# Fitting a nanobody to a helical hemerythrin-like surface

How can a binder grip a surface that is both oily and charged? This site, on a hemerythrin-like domain-containing protein from Paracoccaceae, is made of helices that set methionine, leucine and phenylalanine beside lysine, arginine and glutamate. A binder must cover the nonpolar side chains without stranding the charges away from water.

Target sequence: MSTLSNTPLTELTVDYGTRPTMPAMPEATDVDRRTGRRLAAIHRMHLNDVGRIGIVLDQIEAGEASGKDLSEALTNAEFAQNVRQFGSLCGRECKVLNMHHDAEEYMLFPELATKGNDALRAVVARLVEEHKVVHELLVRLERAAMALMFEVDAQKFNAARAVFRQLETVVHSHFGYEETQLEEAIGVFKVGV

Starting nanobody (VHH): DVQLVESGGGLVQPGGSLRLSCAASESYFKGYMVAWYRQGPGEQRELVAVISGRGITYYADSVKGRFTISRDNAKNMVYLLMSNLRPEDTAVYYCNRVNSGPWGQGTQVTVSS

Co-folded model of the target and the binder:
């Protein structure tokens, strides 16, 4: 059980200012950098998948803007369908993202830590810590989505939305950090992505 | 053409226990959020318990603490362990992926003294 389970939502974040960095690797070739950029392509796919959750949330919010209050909108059959779609997407996309992080911790990160230097090991260690924050946010998102399936109300919807927006922010920052710091090392050390 | 088969229902006394099973063809449940529902006489189908692909669970207030949903992804099975059963738990119980269309025949649970 994570010690993060009691952390307030707004404090479930990444510490940009203290992130270790990987110095440039002068031996990296253009082919090496291109190989390492495969990670960014994988991350774009995950961000697109997570983004589908945001689209459903926007559709629910747009129903509010059409003159229905949130309570009335959430009991409407059309919006009940959208809430169920939100729950289904959260279940699938949270699992896929967690599997991506598990694969990194099982395969990519150990190989980089073994082949790399102290700077790379420091980056990898920070990425593992950031995965813990993402994992907690995914747990909260799934629980918030499940709660909505049993009882649709405005407070539960707003709570689920807040968790999703925090997750979005944290995942974007985490992926950017990972991509920029690991690109050359992935290529130079010939590590599979 | 998914086949959904619910089983394990029956007649039990108040306070008794039953374990419902839900089998699906192929890998129908793998990676999906799956739920148990129930429908009493003359009532609408209601959500009872849900389990995510990762195993996170949530329950209706009326069954919390008494029912346990679980899954075996290798067998493509989902279960509902029901304990301390009450007459109001009498219903036909169904399983499916959340937000999915075709339903099985369900399994009848009857709780009576």
């Amino acid at each position: 059980m994570s010690t993060l389970s009691n952390t307030p939502l707004t404090e479930l974040t990444v510490d940009y200012g203290t992130r270790p960095t990987m110095p440039a690797m002068p031996e990296a070739t253009d082919v090496d950098r291109r190989t390492g950029r495969r990670l960014a392509a994988i991350h774009r796919m995950h961000l697109n998948d997570v983004g589908r959750i945001g689209i459903v949330l926007d559709q629910i919010e747009a129903g509010e803007a059409s003159g229905k209050d949130l309570s009335e909108a959430l009991t409407n059959a059309e919006f009940a369908q959208n809430v169920r779609q939100f729950g289904s997407l959260c279940g699938r996309e949270c699992k896929v993202l967690n599997m991506h992080h598990d694969a990194e911790e099982y395969m990519l990160f150990p190989e980089l830590a073994t082949k790399g230097n102290d700077a790379l090991r420091a980056v990898v260690a920070r990425l593992v810590e950031e995965h813990k924050v993402v994992h907690e946010l995914l747990v909260r998102l799934e629980r918030a989505a499940m709660a909505l399936m049993f009882e649709v109300d405005a407070q539960k919807f707003n709570a689920a939305r807040a968790v999703f927006r925090q997750l979005e922010t944290v995942v974007h920052s985490h992926f950017g950090y990972e991509e920029t710091q690991l690109e050359e090392a992935i290529g130079v050390f010939k590590v599979g992505v | 053409d998914v086949q959904l088969v619910e089983s394990g229902g029956g007649l039990v006394q108040p306070g008794g226990s039953l374990r419902l099973s839900c089998a699906a063809s192929e890998s129908y449940f793998k990676g999906y959020m799956v739920a148990w529902y129930r429908q009493g006489p003359g009532e609408q189908r209601e959500l009872v318990a849900v389990i995510s692909g990762r195993g996170i669970t949530y329950y209706a207030d009326s069954v919390k603490g008494r029912f346990t949903i679980s899954r075996d992804n290798a067998k493509n099975m989902v279960y509902l362990l029901m304990s301390n059963l009450r007459p109001e738990d009498t219903a036909v119980y169904y399983c499916n992926r959340v937000n999915s269309g075709p339903w099985g025949q369900g399994t009848q649970v009857t709780v009576s003294s």

Structures and outcomes alike come from computer prediction, with nothing measured in a laboratory. Numbering is sequential along each chain and follows no antibody scheme. Each trial alters the working design, meaning the best nanobody so far.

## Trial 1: Met33Glu

Problem: The binder's Met33, in the CDR1 loop, rests against target Gly87, Met146 and Met149. Is predicted binding enhanced by Met33Glu?

Solution: No, it is greatly diminished, and the variant cannot be placed reliably. Burying a charge among these nonpolar neighbors is probably costly.

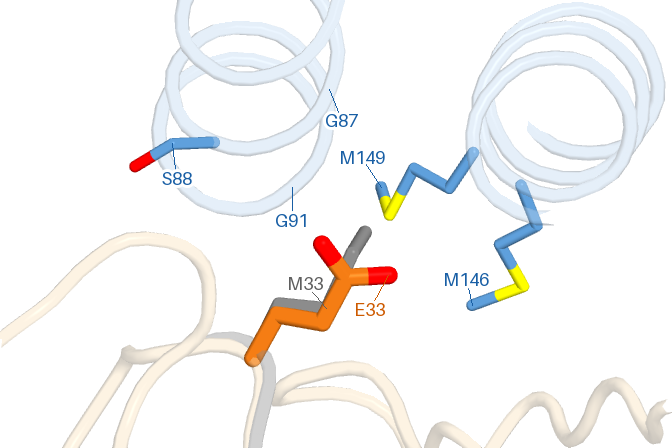
Met33Glu laid onto the earlier pose near target Gly87, Met146 and Met149, with the old side chain gray, the new one orange and target residues blue. Throughout, dashed lines are the polar contacts of just the one model drawn; a bond that most other predictions lack is treated as absent in the text.

## Trial 2: Tyr58Phe

Problem: The binder's Tyr58, in CDR2, lies against target Met146, Ala147 and Phe150. Is Tyr58Phe predicted to bind more tightly or more loosely?

Solution: Far more loosely, with no dependable pose. Only a hydroxyl is removed, and the contacts do not explain why it matters.

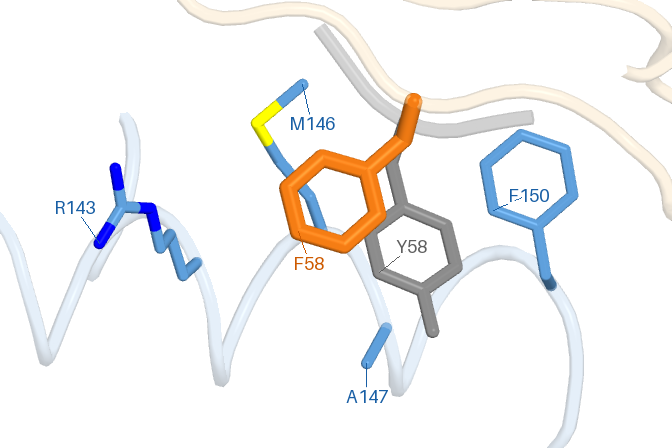
Tyr58Phe with target Arg143, Met146, Ala147 and Phe150.

## Trial 3: Met33Ile

Problem: The binder's Met33 still meets target Gly87, Met146 and Met149. Should we expect Met33Ile to boost binding?

Solution: No, expect a steep decline, with the placement uncertain. Since nonpolar isoleucine also fares badly, the position may need methionine's flexible, unbranched shape.

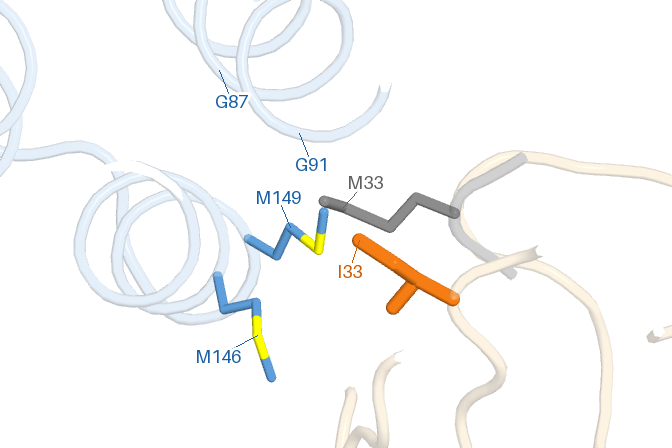
Met33Ile with target Gly87, Gly91, Met146 and Met149.

## Trial 4: Gly53Ser and Ile56Leu

Problem: In CDR2, Gly53 grazes target Lys95, while Ile56 sits against target Val139, Glu142, Arg143 and Met146. Do Gly53Ser and Ile56Leu together enhance predicted binding?

Solution: No, it falls sharply, and no clear pose emerges. Either an added side chain at 53 or shifted branching at 56 could be responsible.

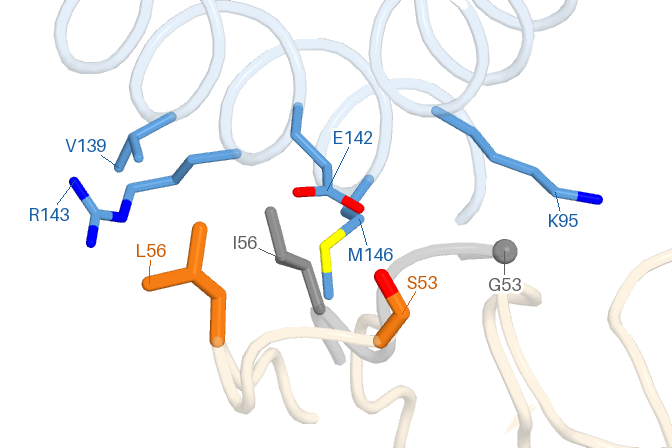
Gly53Ser and Ile56Leu with target Lys95, Val139, Glu142, Arg143 and Met146.

## Trial 5: Ser52Ile and Arg54Val

Problem: In CDR2, Ser52 hydrogen-bonds to target Glu142. The binder's Arg54 forms a salt bridge with that glutamate, hydrogen-bonds to target His135 and touches Lys95 and Asn98. Do Ser52Ile and Arg54Val tighten or loosen predicted binding?

Solution: They loosen it greatly, leaving the pose unresolved. Neither new side chain can hydrogen-bond to Glu142, which may matter, but their effects cannot be separated.

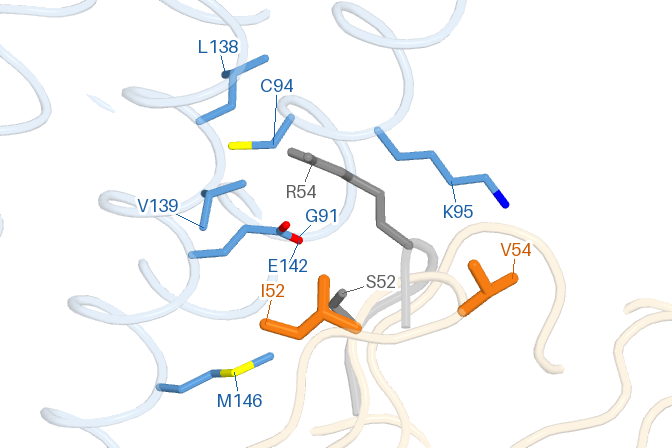
Ser52Ile and Arg54Val laid onto the earlier pose near target Lys95, Leu138, Glu142 and Met146.

## Trial 6: Gly31Asn

Problem: Gly31, in CDR1, only brushes target Gly91, Arg92 and Lys95. Should we expect Gly31Asn to boost binding?

Solution: Yes, a boost is likely. Asn31 stays just as peripheral, but the backbones of binder Lys30 and Gly53 gain hydrogen bonds to target Lys95, while binder Tyr32 leaves target Arg92. The benefit may come indirectly from resettled loops. Gly31Asn joins the working design.

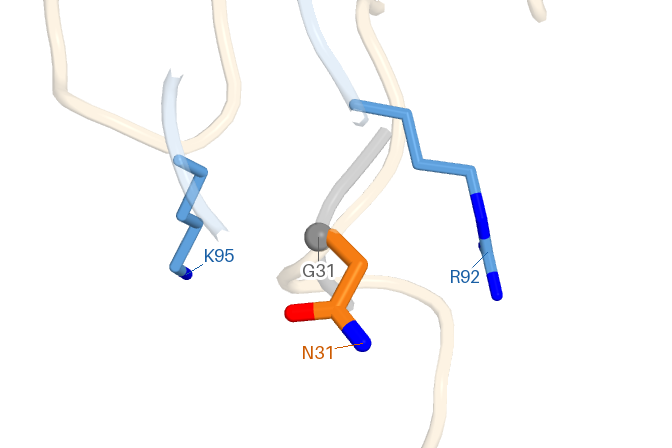
Gly31Asn with target Arg92 and Lys95.

## Trial 7: Gly53Glu and Arg54Tyr

Problem: The binder's Gly53 backbone now bonds to target Lys95. Its neighbor Arg54 keeps its earlier partners and also touches target Leu138, hydrogen-bonding to that residue's backbone. Is predicted binding enhanced by Gly53Glu with Arg54Tyr?

Solution: No, it is severely diminished, with no trustworthy placement. Glutamate could in principle pair with Lys95, but either new side chain may crowd the loop.

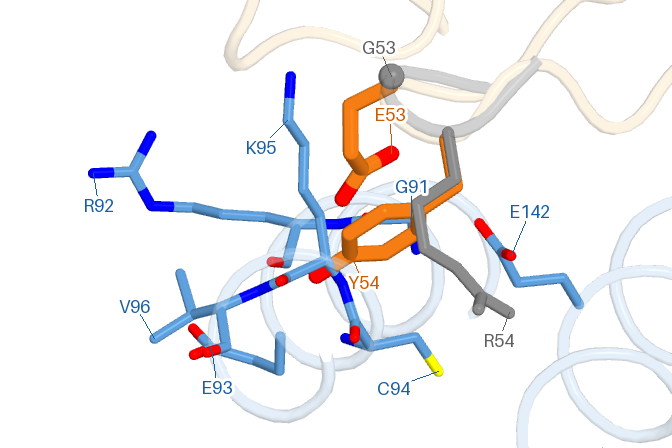
Gly53Glu and Arg54Tyr laid onto the earlier pose near target Gly91, Cys94, Lys95 and Glu142.

## Trial 8: Arg54Met

Problem: The binder's Arg54 reaches along target Lys95, Asn98 and Leu138, bonding to His135, Glu142 and the Leu138 backbone. Is Arg54Met predicted to bind more tightly or more loosely?

Solution: More tightly. Met54 nestles among target Cys94, Lys95, Leu138, Val139 and Glu142. Arginine's polar bonds disappear, as does the bond from binder Lys30 to target Lys95. A flexible nonpolar chain seems to suit this partly oily hollow better than a charge does. Arg54Met is carried forward.

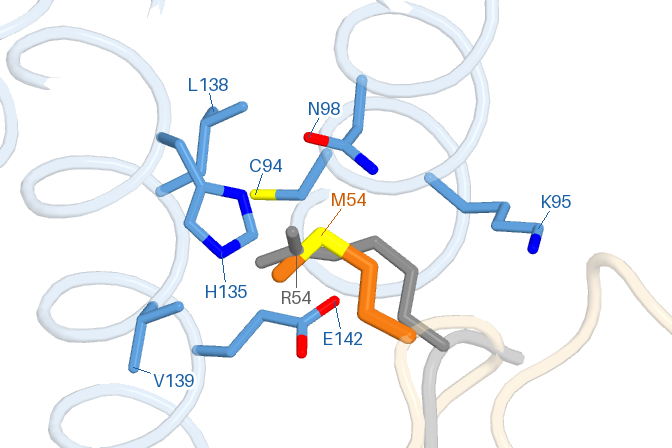
Arg54Met with target Cys94, Lys95, His135, Leu138, Val139 and Glu142.

## Trial 9: Gly53Tyr

Problem: The binder's Gly53 holds target Lys95 through its backbone. Should we expect Gly53Tyr to boost binding?

Solution: No, expect a large decline. Tyr53 leans on Lys95 without the hydrogen bond, and binder Met54 loses target Cys94, Lys95 and Leu138. Binder Asn99 gains contact with target Ser88, but the ring apparently dislodges a more valuable neighbor.

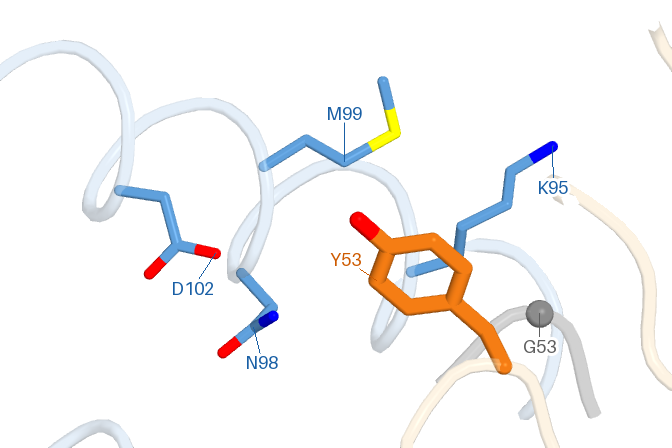
Gly53Tyr with target Lys95, Asn98, Met99 and Asp102.

## Trial 10: Val50Gln

Problem: Val50, in CDR2, presses against target Met146 and Phe150. Is predicted binding enhanced by Val50Gln?

Solution: No, it drops heavily, and the pose becomes uncertain. A longer, polar side chain probably finds neither room nor hydrogen-bond partners on this greasy patch.

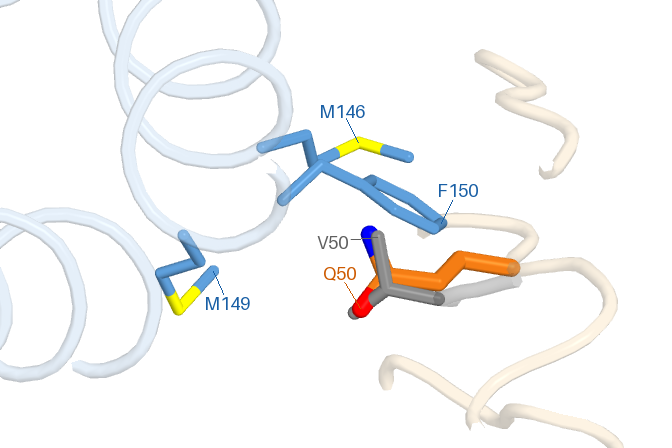
Val50Gln with target Met146, Met149 and Phe150.

## Trial 11: Ser52Thr

Problem: The binder's Ser52 hydrogen-bonds to target Glu142. Does Ser52Thr tighten or loosen predicted binding?

Solution: It loosens it greatly. Thr52 keeps the bond and adds close contact with target Glu142 and Met146. However, binder Gly53 loses its bond to target Lys95, and binder Asn99 leaves target Arg84. The extra methyl group may shift the nanobody's seating.

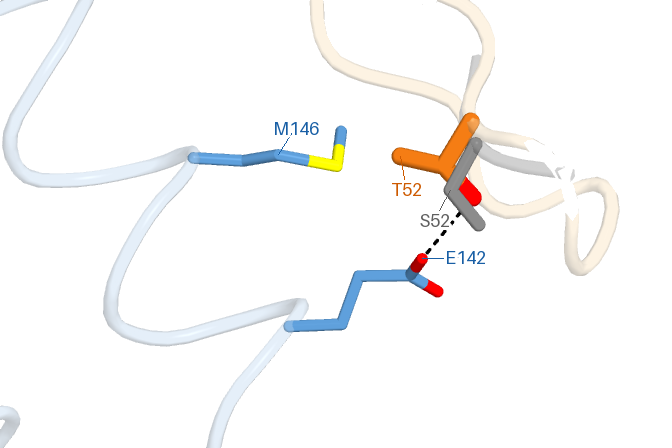
Ser52Thr with target Glu142 and Met146.

## Trial 12: Tyr58Phe

Problem: With Asn31 and Met54 in place, the binder's Tyr58 still covers target Met146, Ala147 and Phe150. Should we expect Tyr58Phe to boost binding here?

Solution: No, expect a decline, though a milder one than in trial 2. Phe58 touches the same residues, so the preference for tyrosine remains unexplained.

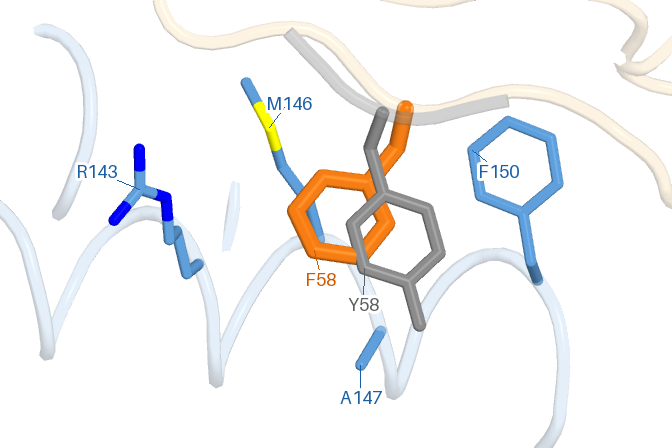
Tyr58Phe with target Arg143, Met146, Ala147 and Phe150.

## Trial 13: Thr57Ser

Problem: Thr57, in CDR2, makes glancing contact with target Met146. Is predicted binding enhanced by Thr57Ser?

Solution: No, it is essentially unaltered. Ser57 skims target Arg143 and Met146, and binder Asn99 gains a hydrogen bond to target Gln81 without evident benefit. The working design keeps threonine.

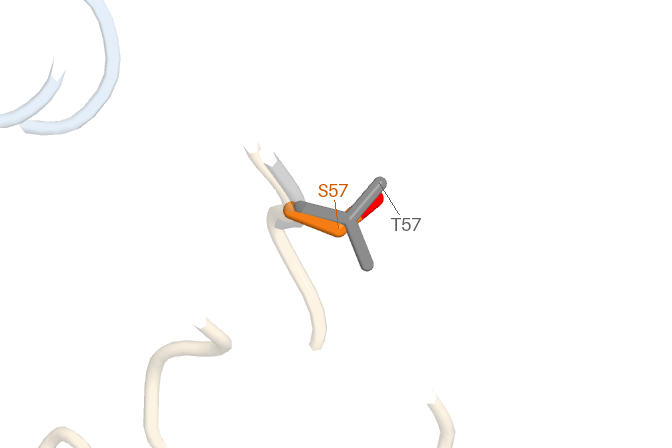
Thr57Ser, with no target residue close enough to be drawn.

## Trial 14: Thr57Met

Problem: The binder's Thr57 still just grazes target Met146. Is Thr57Met predicted to bind more tightly or more loosely?

Solution: Neither; it should bind about as well. Met57 also merely brushes Met146, suggesting that this side chain points away from the interface. Threonine stays.

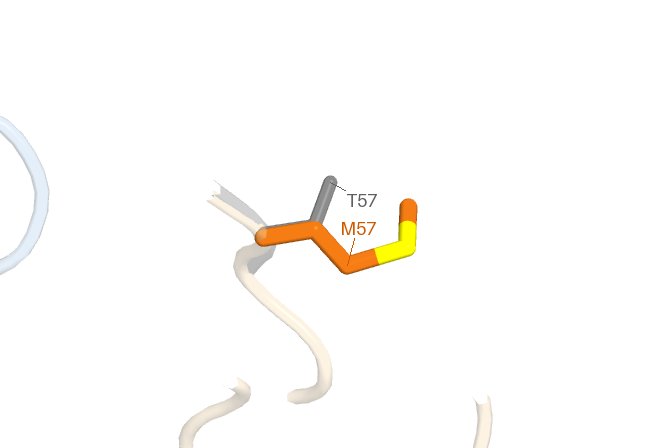
Thr57Met, with no target residue near enough to be drawn.

## Trial 15: Ile56Val and Gly101Thr

Problem: The binder's Ile56 now rests on target Val139, Arg143 and Met146, while Gly101, in CDR3, has no lasting target contact. Should we expect Ile56Val with Gly101Thr to boost binding?

Solution: Yes, a boost is likely. Val56 keeps those partners and adds target Glu142, Thr101 makes no consistent contact, and binder Met33 loses target Met149. Valine may seat more snugly, or threonine may steady CDR3; neither can be credited alone. Both enter the working design.

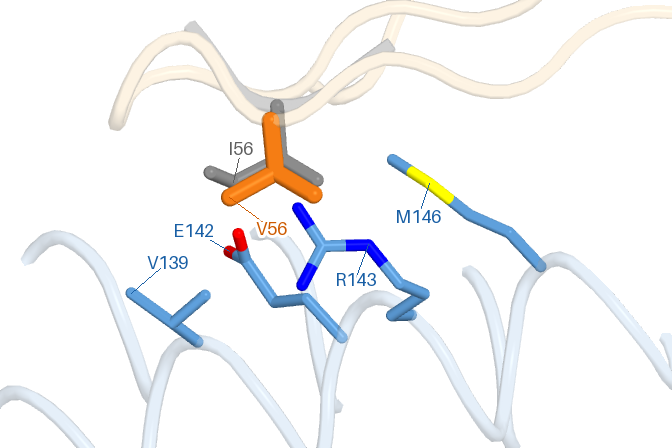
Ile56Val with target Val139, Glu142, Arg143 and Met146.

## Trial 16: Gly53Asn

Problem: The binder's Gly53 retains its backbone bond to target Lys95. Is predicted binding enhanced by Gly53Asn?

Solution: No, it is diminished. Asn53 touches Lys95 but bonds to the backbone of target Gly91 instead. Binder Met33 gains target Glu142, while binder Val98 loses target Ser88. Every replacement tried at 53 accompanies a decline, suggesting that the loop needs glycine's small size or backbone freedom.

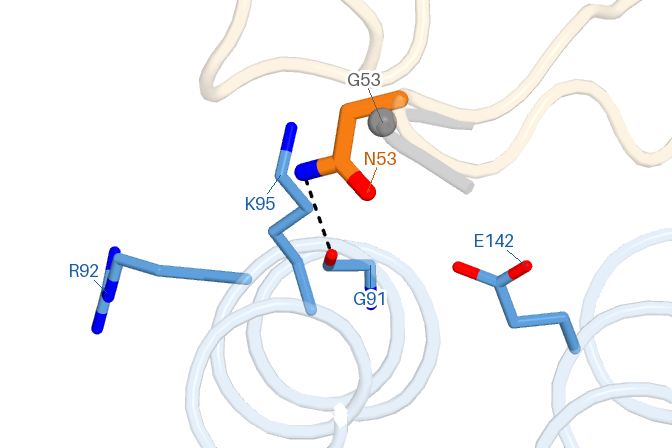
Gly53Asn with target Gly91, Arg92, Lys95 and Glu142.

## Trial 17: Ser52Asp and Val56Pro

Problem: The binder's Ser52 bonds to target Glu142, and its Val56 contacts target Val139, Glu142, Arg143 and Met146. Do Ser52Asp and Val56Pro tighten or loosen predicted binding?

Solution: They loosen it drastically, and no reliable pose is found. Aspartate could repel Glu142 and proline could distort CDR2, so either may be responsible.

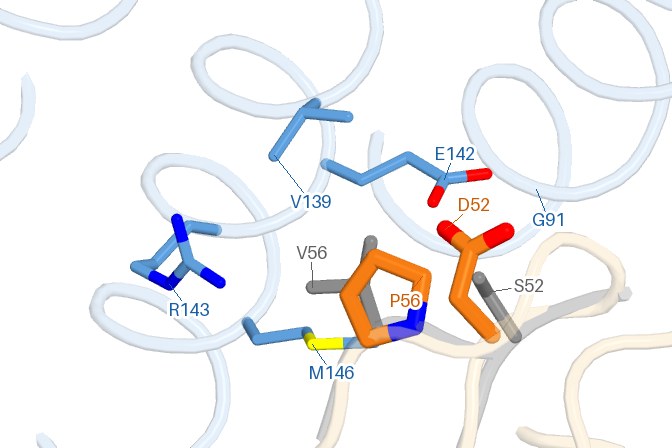
Ser52Asp and Val56Pro laid onto the earlier pose near target Val139, Glu142, Arg143 and Met146.

## The resulting design

The overall best comes from trial 15 and carries Gly31Asn, Arg54Met, Ile56Val and Gly101Thr. It is predicted to bind far better than the starting nanobody, with a confidently modelled interface.

Final sequence: DVQLVESGGGLVQPGGSLRLSCAASESYFKNYMVAWYRQGPGEQRELVAVISGMGVTYYADSVKGRFTISRDNAKNMVYLLMSNLRPEDTAVYYCNRVNSTPWGQGTQVTVSS

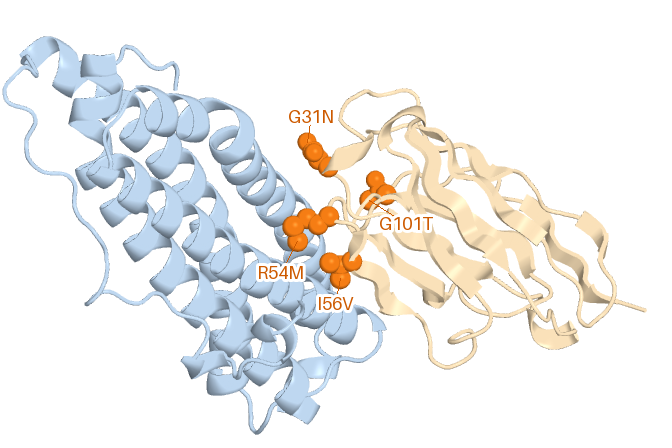
The whole final complex, with the target pale blue, the binder pale orange and side chains that differ from the start as orange spheres.

## What this target wants

The predictions favor nonpolar cover for target Met146, Met149 and Phe150. The binder supplies it with flexible Met33, compact Val50 and the ring of Tyr58, hydroxyl included. Framework Leu47 and Ala60 and CDR3 Val98 complete the cover, and Asn99 meets target Arg84, though these positions are not varied.

Along the rest of CDR2, the predictions favor small Ser52 bonding to target Glu142, Gly53 offering its backbone to target Lys95, and methionine at 54 lying against target Cys94, Leu138 and Val139. Valine at 56 is favored in combination with Thr101. Asn31 appears to help indirectly, and position 57 tolerates both serine and methionine.

The predictions disfavor charge or branching at binder position 33, a long polar side chain at 50, extra bulk at 52, any of the side chains tried at 53, and phenylalanine at 58. On this surface, a close fit appears to count for more than an added contact or even a salt bridge.